Nanobody variants against a GGDEF domain-containing protein from Aeromonas

Target, GGDEF domain-containing protein (possibly one domain of it): MPYYLFAPSLTGLFNRNHGKALLSEAYSFTLSREESMSLILCDIDHFKQINDSFGHPVGDQILAQVSGLLRKSVRGNDRIIRWGGEEFLILLENCTDMVAAELAERLRLRIASEQFQNVGKVTVSLGVASLFQKESLEQLISRCDEALYKSKRNLITHDPQPASRADMASE
Binder, the starting nanobody (VHH): DVQLQESGGGLVQAGGSLRLSCAASGSILNFQITGWWRQAPGKEREFVARIFYVDMITLADSVKGRFTISIDSAENTLALQMNRLKPEDTAVYYCFAQTAKQYWGQGTQVTVSS

The two are predicted to dock like this:
């Protein structure tokens, strides 16, 4: 098993290309069995500022630590994909929107409560989407991106409550 | 498909203890939710305890401090340790597991005599 939690070059997470293949396979399997699947897109808040202030080696340590927290918080069958430089996509096969939203909130809180060396506190924003009917995989991913974007906007605007991850995952 | 089988029920005097076990046909760690519900005669099935994923535990208020829920990954079982049992704990106890589908065991009778 790769030890990606201890070095950025060894995160062991699927890259975006491998992740796309995993998503396509899960999507086809889910449709053929009339089951459900959910995605969580996770983005580290202010990651550019972390790199600018502390340097890229510290940023890489943050990525490794966040990857580890995500891995400890999901089932063995769940897949974590490094979707972008500071973005992680979590593939949840056989998972309803309500469960995915609860997991996303748990992930948000766990990362926010963790102590990150040098930086202190790190937060993430999350978007959730669950496959609805026979929308395309691209539509599902787009809804997940939109949910993430709204989560970030709600953190900036003084909303009484950020939209629940379940509300943002609604089909 | 998924089969859940409870064991450990029985008759116990008030103040006593019982440990329920639930064996799953697949890996118990592949479920998003595992837990216990119970149903007393003439009442609706009620929540007792659950584990969300690997470590988020919720207990019903009526059993907090007396019941403990855990997963034994080596034995592939979900357990409910029940201490300081009261007559009102008398019920059929059902093991529950969930992915996108919900799975229920057949139930095990727990009877607490005064």
């Amino acid at each position: 098993m790769p030890y990606y939690l201890f070095a950025p070059s060894l995160t062991g997470l699927f890259n975006r290309n491998h992740g796309k293949a995993l998503l396509s396979e899960a999507y086809s399997f889910t449709l053929s069995r009339e089951e459900s699947m959910s995605l969580i897109l996770c983005d580290i808040d202010h990651f550019k500022q972390i790199n600018d202030s502390f340097g890229h080696p510290v940023g890489d340590q943050i990525l490794a630590q966040v990857s580890g927290l995500l891995r400890k918080s999901v089932r063995g069958n769940d897949r974590i994909i490094r979707w972008g430089g500071e973005e992680f996509l979590i593939l949840l096969e056989n998972c309803t929107d309500m469960v995915a939203a609860e997991l996303a909130e748990r992930l948000r809180l766990r990362i926010a409560s963790e102590q990150f060396q040098n930086v202190g506190k790190v937060t993430v924003s999350l978007g959730v989407a669950s496959l609805f009917q026979k929308e395309s995989l691209e539509q599902l991913i787009s809804r997940c991106d939109e949910a993430l974007y709204k989560s970030k906007r709600n953190l900036i605007t003084h909303d009484p409550q950020p939209a629940s991850r379940a509300d943002m995952a609604s089909e | 498909d998924v089969q859940l089988q409870e064991s450990g029920g029985g008759l116990v005097q008030a103040g006593g203890s019982l440990r329920l076990s639930c064996a799953a046909s697949g890996s118990i760690l592949n479920f998003q939710i595992t837990g216990w519900w119970r149903q007393a005669p003439g009442k609706e099935r009620e929540f007792v305890a659950r584990i969300f994923y690997v470590d988020m535990i919720t207990l019903a208020d009526s059993v907090k401090g007396r019941f403990t829920i855990s997963i034994d990954s080596a034995e592939n079982t979900l357990a409910l340790q029940m201490n300081r049992l009261k007559p009102e704990d008398t019920a059929v106890y059902y093991c529950f597991a969930q992915t996108a589908k919900q799975y229920w065991g057949q139930g095990t009778q727990v009877t607490v005599s005064s």

Every structure and every binding outcome described here comes from computational prediction, not from a laboratory measurement. GGDEF domains are best known for making the bacterial signalling molecule cyclic di-GMP. Residues are numbered sequentially along each chain as shown, so the nanobody numbers may differ from antibody schemes.

The site combines a helix, which includes the target's Val99, Glu102, Leu103, Arg106 and Arg110, with nearby loops carrying Val74, Arg75, Asn77, Asp78, Asn94, Cys95 and Thr96. It is rich in charge, with small greasy patches between. In the starting model, binder CDR2 lies along the helix: Arg50 forms a salt bridge with the target's Glu102, Asp55 forms another with Arg110, and Phe52, Tyr53 and Met56 supply packing. Binder CDR1 reaches the loops through Asn30 and Gln32, and CDR3 meets the target's Asn94 through Thr99 and Ala100. This design is the first incumbent, the design each variant is compared with.

The first variant carries p.Gln32Gly, p.Asp55Thr and p.Ala100Val. In the incumbent, Gln32 hydrogen-bonds to the backbone of the target's Asn94 and packs against Val99, Asp55 pairs with Arg110, and Ala100 holds Asn94 through backbone hydrogen bonds and packing. For binding to the target, the triple mutation is predicted to be strongly detrimental, and the incumbent stays. The model settles on no reliable placement, so there are no new contacts to read. A likely contributor is the loss of aspartate's negative charge opposite Arg110, though the three mutations cannot be separated.

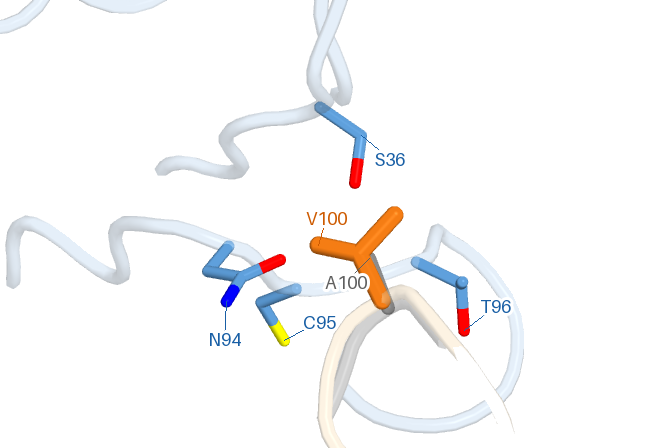
p.Ala100Val laid onto the earlier design's pose, with the old side chain gray, the new one orange, and the target's Ser36, Asn94, Cys95 and Thr96 blue. Dashes in these pictures mark polar contacts in a single prediction; the description keeps to bonds found in a majority of the models.

The next variant has one mutation, p.Gln32Met, at the CDR1 residue that bonds to the backbone of the target's Asn94 and packs on Val99. Per the model, binding after p.Gln32Met, relative to the incumbent, moves sharply downward, and the mutation is dropped. Again the pose is too uncertain to interpret. Methionine can fill space but lacks glutamine's polar amide, so the lost hydrogen bond is a plausible reason.

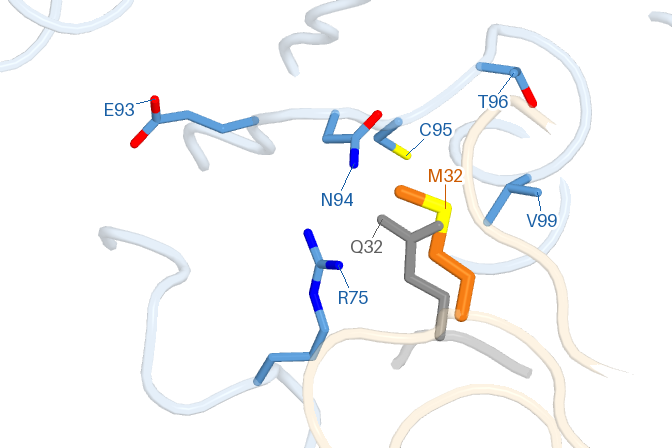
p.Gln32Met beside the target's Arg75, Glu93, Asn94, Cys95, Thr96 and Val99.

Now two CDR2 mutations come together, p.Phe52Val and p.Asp55Ile. Phe52 packs across the target's Val99, Glu102, Leu103 and Arg106, while Asp55 makes the salt bridge to Arg110. One would expect this variant, compared with the incumbent, to bind the target far more weakly, so the incumbent is kept. No dependable interface is modelled. Isoleucine has no charge to offer Arg110, which probably hurts, but the share due to the smaller side chain at 52 is unknown.

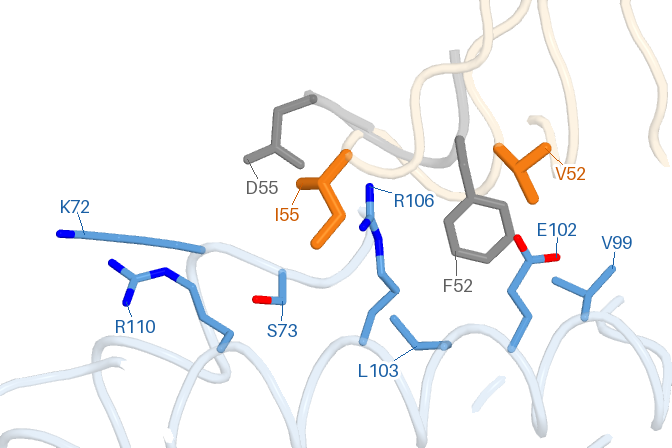
p.Phe52Val and p.Asp55Ile beside the target's Lys72, Ser73, Val99, Glu102, Leu103, Arg106 and Arg110.

CDR2 changes again, with p.Phe52Leu, p.Val54Pro and p.Met56Asp. Phe52 has the broad helix contacts just described, Val54 only grazes the target's Lys72, and Met56 packs on Arg106. The variant's predicted binding to the target outperforms the incumbent, and it becomes the new incumbent. Leu52 keeps packing on Glu102 and Arg106, Pro54 now rests on Ser73, and Asp56 adds a salt bridge to Arg106. Elsewhere the binder gives up hydrogen bonds from Asn30 to Asn77 and from Tyr53 to Asp78, along with Tyr53's packing on Leu103. The opposite charges of Asp56 and Arg106 may help outweigh those losses, but the gain belongs to the set.

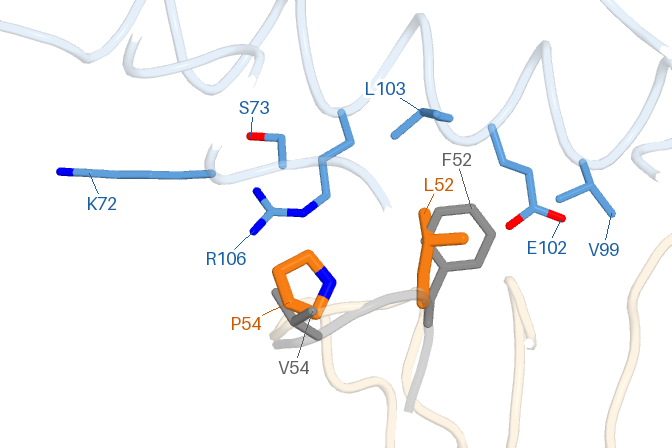
p.Phe52Leu and p.Val54Pro beside the target's Lys72, Ser73, Val99, Glu102, Leu103 and Arg106.

On this new background p.Gln32Met is tried once more, alone. Gln32 now packs on the target's Arg75, Cys95 and Val99, with no hydrogen bond listed. Once p.Gln32Met is in the sequence, predicted affinity will be lower, and the incumbent stands. This time the pose can be read: Met32 still packs on Arg75 and Val99 but no longer on Cys95. That is a small difference, and it may not explain the whole drop.

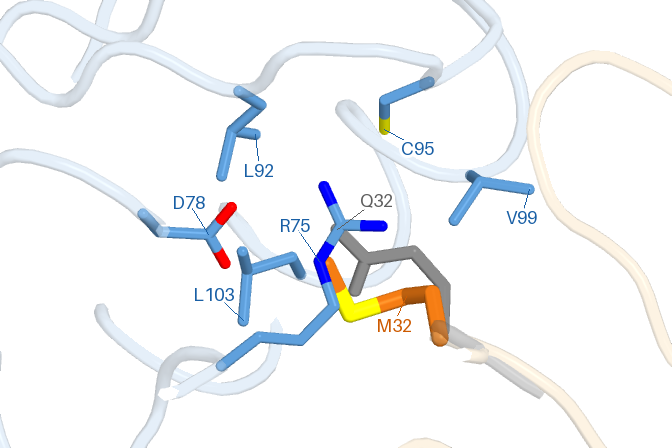
p.Gln32Met in the later background, beside the target's Arg75, Asp78, Leu92, Cys95, Val99 and Leu103.

The following variant pairs p.Asn30Ser with p.Ala100Pro. Asn30 makes a backbone hydrogen bond to the target's Arg75, and Ala100 holds Asn94 through its backbone and by packing. For binding to the target, the pair is predicted to be strongly detrimental, so neither mutation is carried forward. The modelled complex is not trustworthy enough to show contacts. Proline's ring restricts the backbone, and residue 100 depends on its backbone here, so p.Ala100Pro is a reasonable suspect, though not an isolated one.

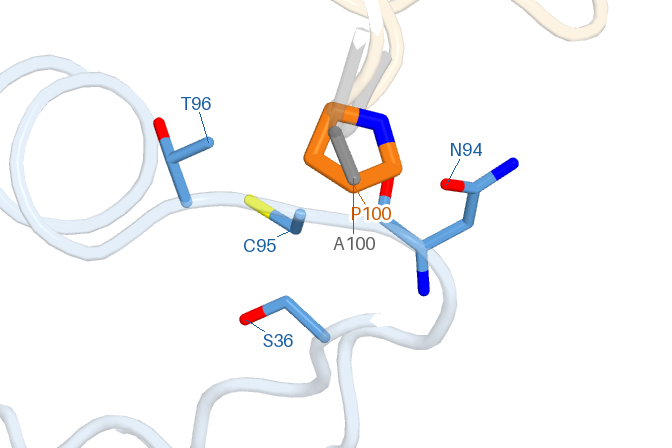
p.Ala100Pro laid onto the earlier design's pose, beside the target's Ser36, Asn94, Cys95 and Thr96.

Next come p.Asn30Pro, p.Leu52Phe and p.Gln98Glu. Asn30 has its backbone bond to the target's Arg75, Leu52 packs on Glu102 and Arg106, and Gln98 makes only slight contact with Thr96 and Val99. Per the model, binding after these mutations, relative to the incumbent, moves sharply downward, and the incumbent remains. No contacts can be assigned with confidence. Residue 30 also bonds through its backbone, so proline may be a poor fit there, but the variant does not single it out.

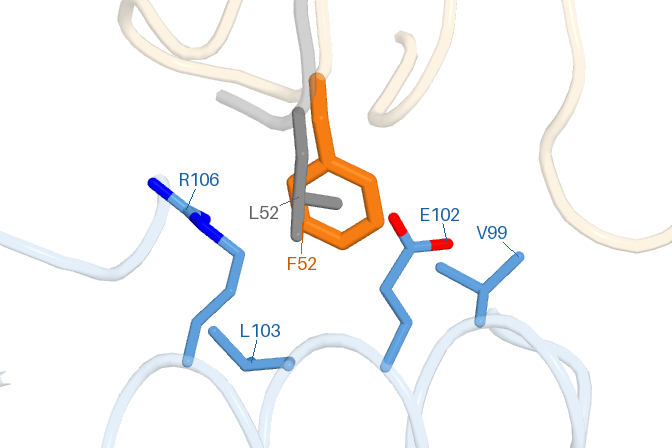
p.Leu52Phe beside the target's Val99, Glu102, Leu103 and Arg106.

Positions 30 and 100 then change together as p.Asn30Asp and p.Ala100Ser, with the old residues making the same contacts to the target's Arg75 and Asn94 as before. One would expect this variant, compared with the incumbent, to bind the target more tightly, and it takes over as incumbent. Asp30 keeps the backbone bond to Arg75. Ser100 keeps the backbone bonds to Asn94, adds a side-chain hydrogen bond to it, and also packs on Ser36. Serine's hydroxyl suits this polar spot, which probably helps, although the effect of Asp30 is not separated.

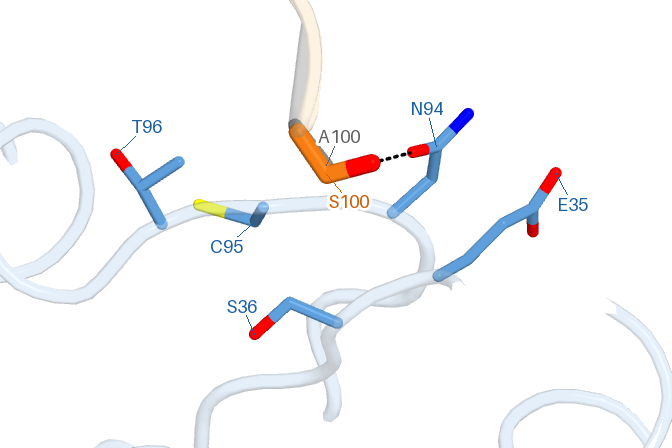
p.Ala100Ser beside the target's Glu35, Ser36, Asn94, Cys95 and Thr96.

A single mutation follows, p.Tyr53Val in CDR2. Tyr53 packs on the target's Val74 and Arg75 and makes a backbone hydrogen bond to Arg106. The p.Tyr53Val variant's predicted binding to the target outperforms the incumbent, and valine is carried forward. Val53 itself touches less, packing only on Arg75. Around it, Asp30 gains a hydrogen bond to Asn77, Pro54 packs on Val74, and Asp56 pairs with Arg106, while Leu52 loses Glu102 and Ser100 loses some contact with Asn94. The smaller side chain may let its neighbors settle better, since its own contacts do not explain the gain.

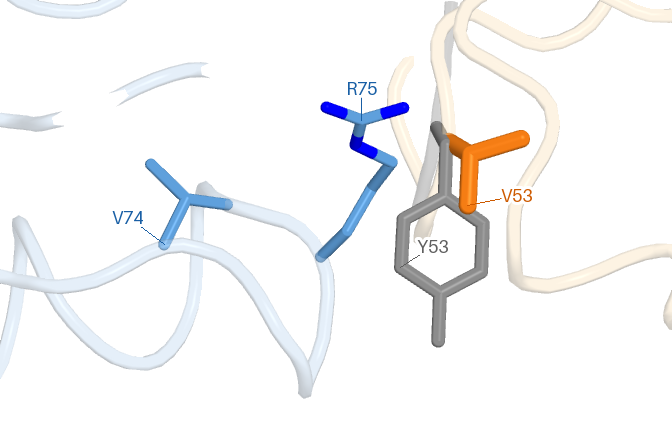
p.Tyr53Val beside the target's Val74 and Arg75.

The next variant combines p.Thr58Asn, p.Phe96Leu and p.Thr99His. Thr58 and Phe96 have no lasting contact with the target, and Thr99 packs on Asn94. Once these mutations are in the sequence, predicted affinity will be much lower, and the incumbent holds. The model offers no firm pose, and the old contacts give little basis for choosing a cause among the three.

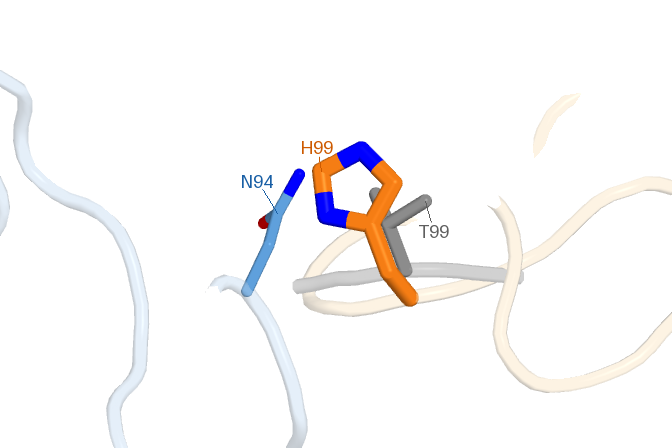
p.Thr99His laid onto the earlier design's pose, beside the target's Asn94.

Position 99 is then tested alone with p.Thr99Asn, where threonine packs on the target's Asn94. For binding to the target, p.Thr99Asn is predicted to be neutral, and the incumbent keeps its threonine. Asn99 packs on the same Asn94. Both side chains are small to medium and polar, which fits the even result.

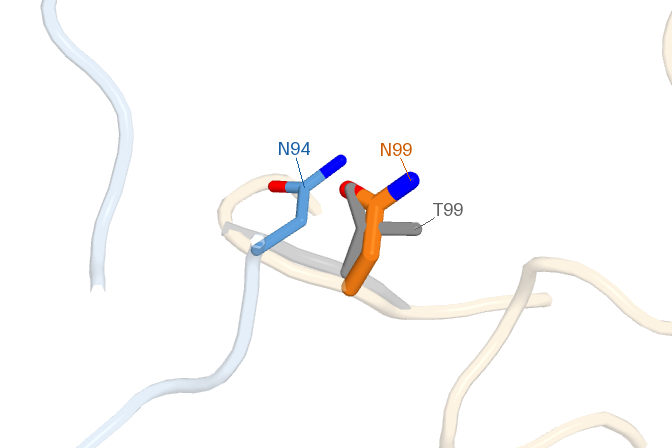
p.Thr99Asn beside the target's Asn94.

Two loop positions change next, p.Asp30Lys and p.Pro54Met. Asp30 bonds to the target's Arg75 through its backbone and to Asn77 through its side chain, and Pro54 packs on Ser73 and Val74. Per the model, binding after this pair, relative to the incumbent, moves sharply downward, so both are dropped. The interface cannot be placed reliably. Lysine brings positive charge close to Arg75, and that repulsion may contribute, but p.Pro54Met could matter too.

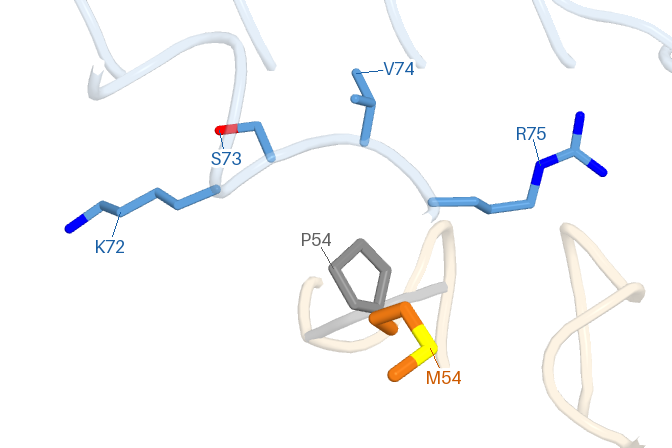
p.Pro54Met laid onto the earlier design's pose, beside the target's Lys72, Ser73, Val74 and Arg75.

The variant after that carries p.Gln32Tyr, p.Pro54Asn and p.Asp56Met. Gln32 packs on the target's Arg75, Cys95 and Val99, Pro54 on Ser73 and Val74, and Asp56 both packs on and pairs with Arg106. One would expect this variant, compared with the incumbent, to bind the target more weakly, and the incumbent is retained. Tyr32 actually makes more contacts, including hydrogen bonds to Arg75 and Asp78, but Asn54 has no steady contact and Met56 only packs on Arg106. Asp30 also loses its bond to Asn77. Losing the charge pair at 56 is a likely cost that the aromatic ring does not repay.

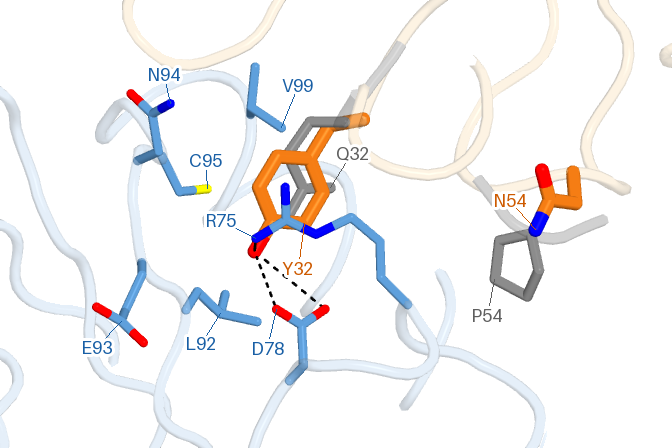
p.Gln32Tyr and p.Pro54Asn beside the target's Arg75, Asp78, Leu92, Glu93, Asn94, Cys95 and Val99.

Now p.Thr34Val joins p.Gln98Glu. Thr34 has no steady contact with the target, and Gln98 packs on Val99. The variant's predicted binding to the target parallels the incumbent, which therefore stays in place. Val34 remains out of contact, and Glu98 touches Thr96 and Val99 only lightly. Little changes at the interface, in keeping with the flat result.

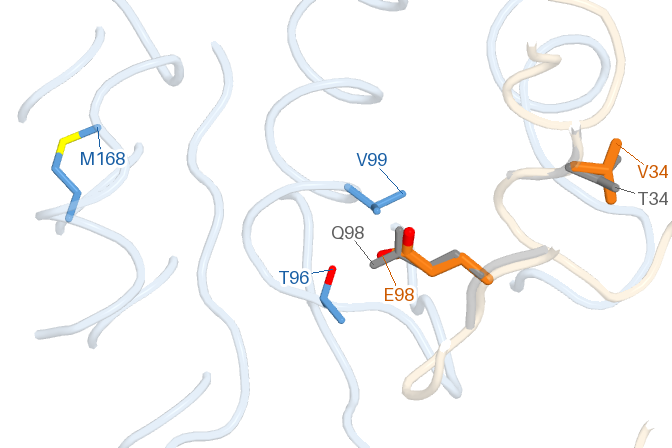
p.Thr34Val and p.Gln98Glu beside the target's Thr96, Val99 and Met168.

Another CDR3 pair is p.Gln98Leu with p.Thr99Ser, altering the residues that pack on the target's Val99 and Asn94. Once both are in the sequence, predicted affinity will be lower, and the incumbent is unchanged. Leu98 merely brushes Val99, Ser99 has only light contact with Ser36, Asn94 and Thr96, and Ser100 loses its backbone bond to Asn94. Serine is smaller than threonine, which may weaken the packing, but the two mutations are not separated.

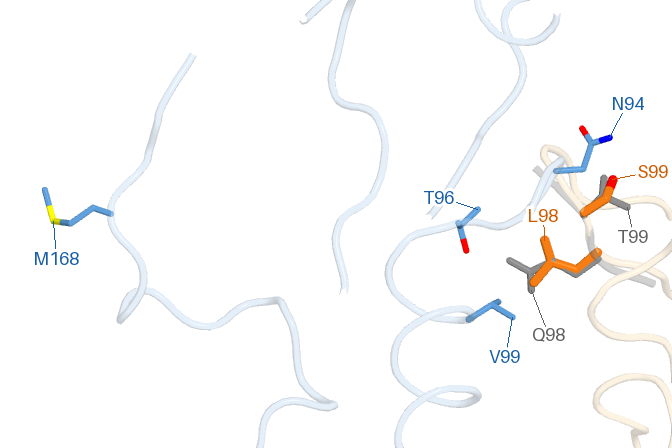
p.Gln98Leu and p.Thr99Ser beside the target's Asn94, Thr96, Val99 and Met168.

The best design overall is therefore the one reached with p.Tyr53Val. Relative to the start it carries p.Asn30Asp, p.Phe52Leu, p.Tyr53Val, p.Val54Pro, p.Met56Asp and p.Ala100Ser, and its predicted improvement is large.

Final binder: DVQLQESGGGLVQAGGSLRLSCAASGSILDFQITGWWRQAPGKEREFVARILVPDDITLADSVKGRFTISIDSAENTLALQMNRLKPEDTAVYYCFAQTSKQYWGQGTQVTVSS

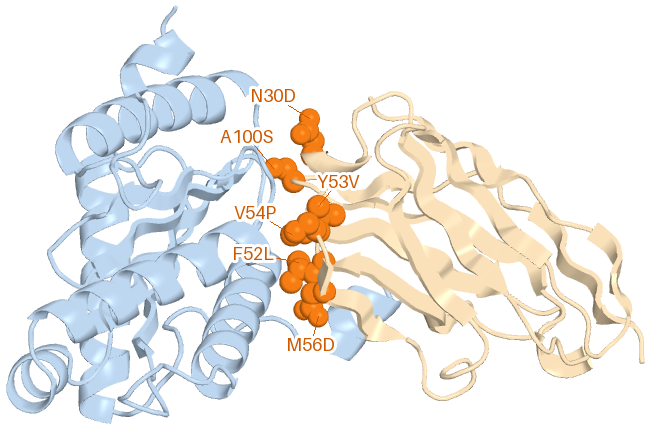
The whole final complex, target pale blue and binder pale orange, with the side chains that differ from the start shown as orange spheres.

What does this target want from a binder? The predictions favor a CDR2 that answers the charged helix: Arg50 facing Glu102, and aspartates at 55 and 56 facing Arg110 and Arg106. Uncharged replacements at 55 and 56 appear only in weaker variants, always with other mutations. Between the charges, compact side chains are favored. Valine at 53 has the clearest support, since it is tested alone, while leucine at 52 and proline at 54 arrive as part of a winning set. In CDR1, glutamine at 32 is worth keeping, because methionine alone is predicted to be worse in two backgrounds. Aspartate at 30 fits beside Arg75 and Asn77, whereas lysine or proline there occurs only in much weaker combinations. In CDR3, a small polar residue at 100 suits Asn94 and Ser36, and position 99 accepts threonine or asparagine about equally. The things to avoid are removing charge opposite the arginines, adding positive charge near Arg75, and putting valine or proline at 100, with the caution that most of these warnings come from mutations made together.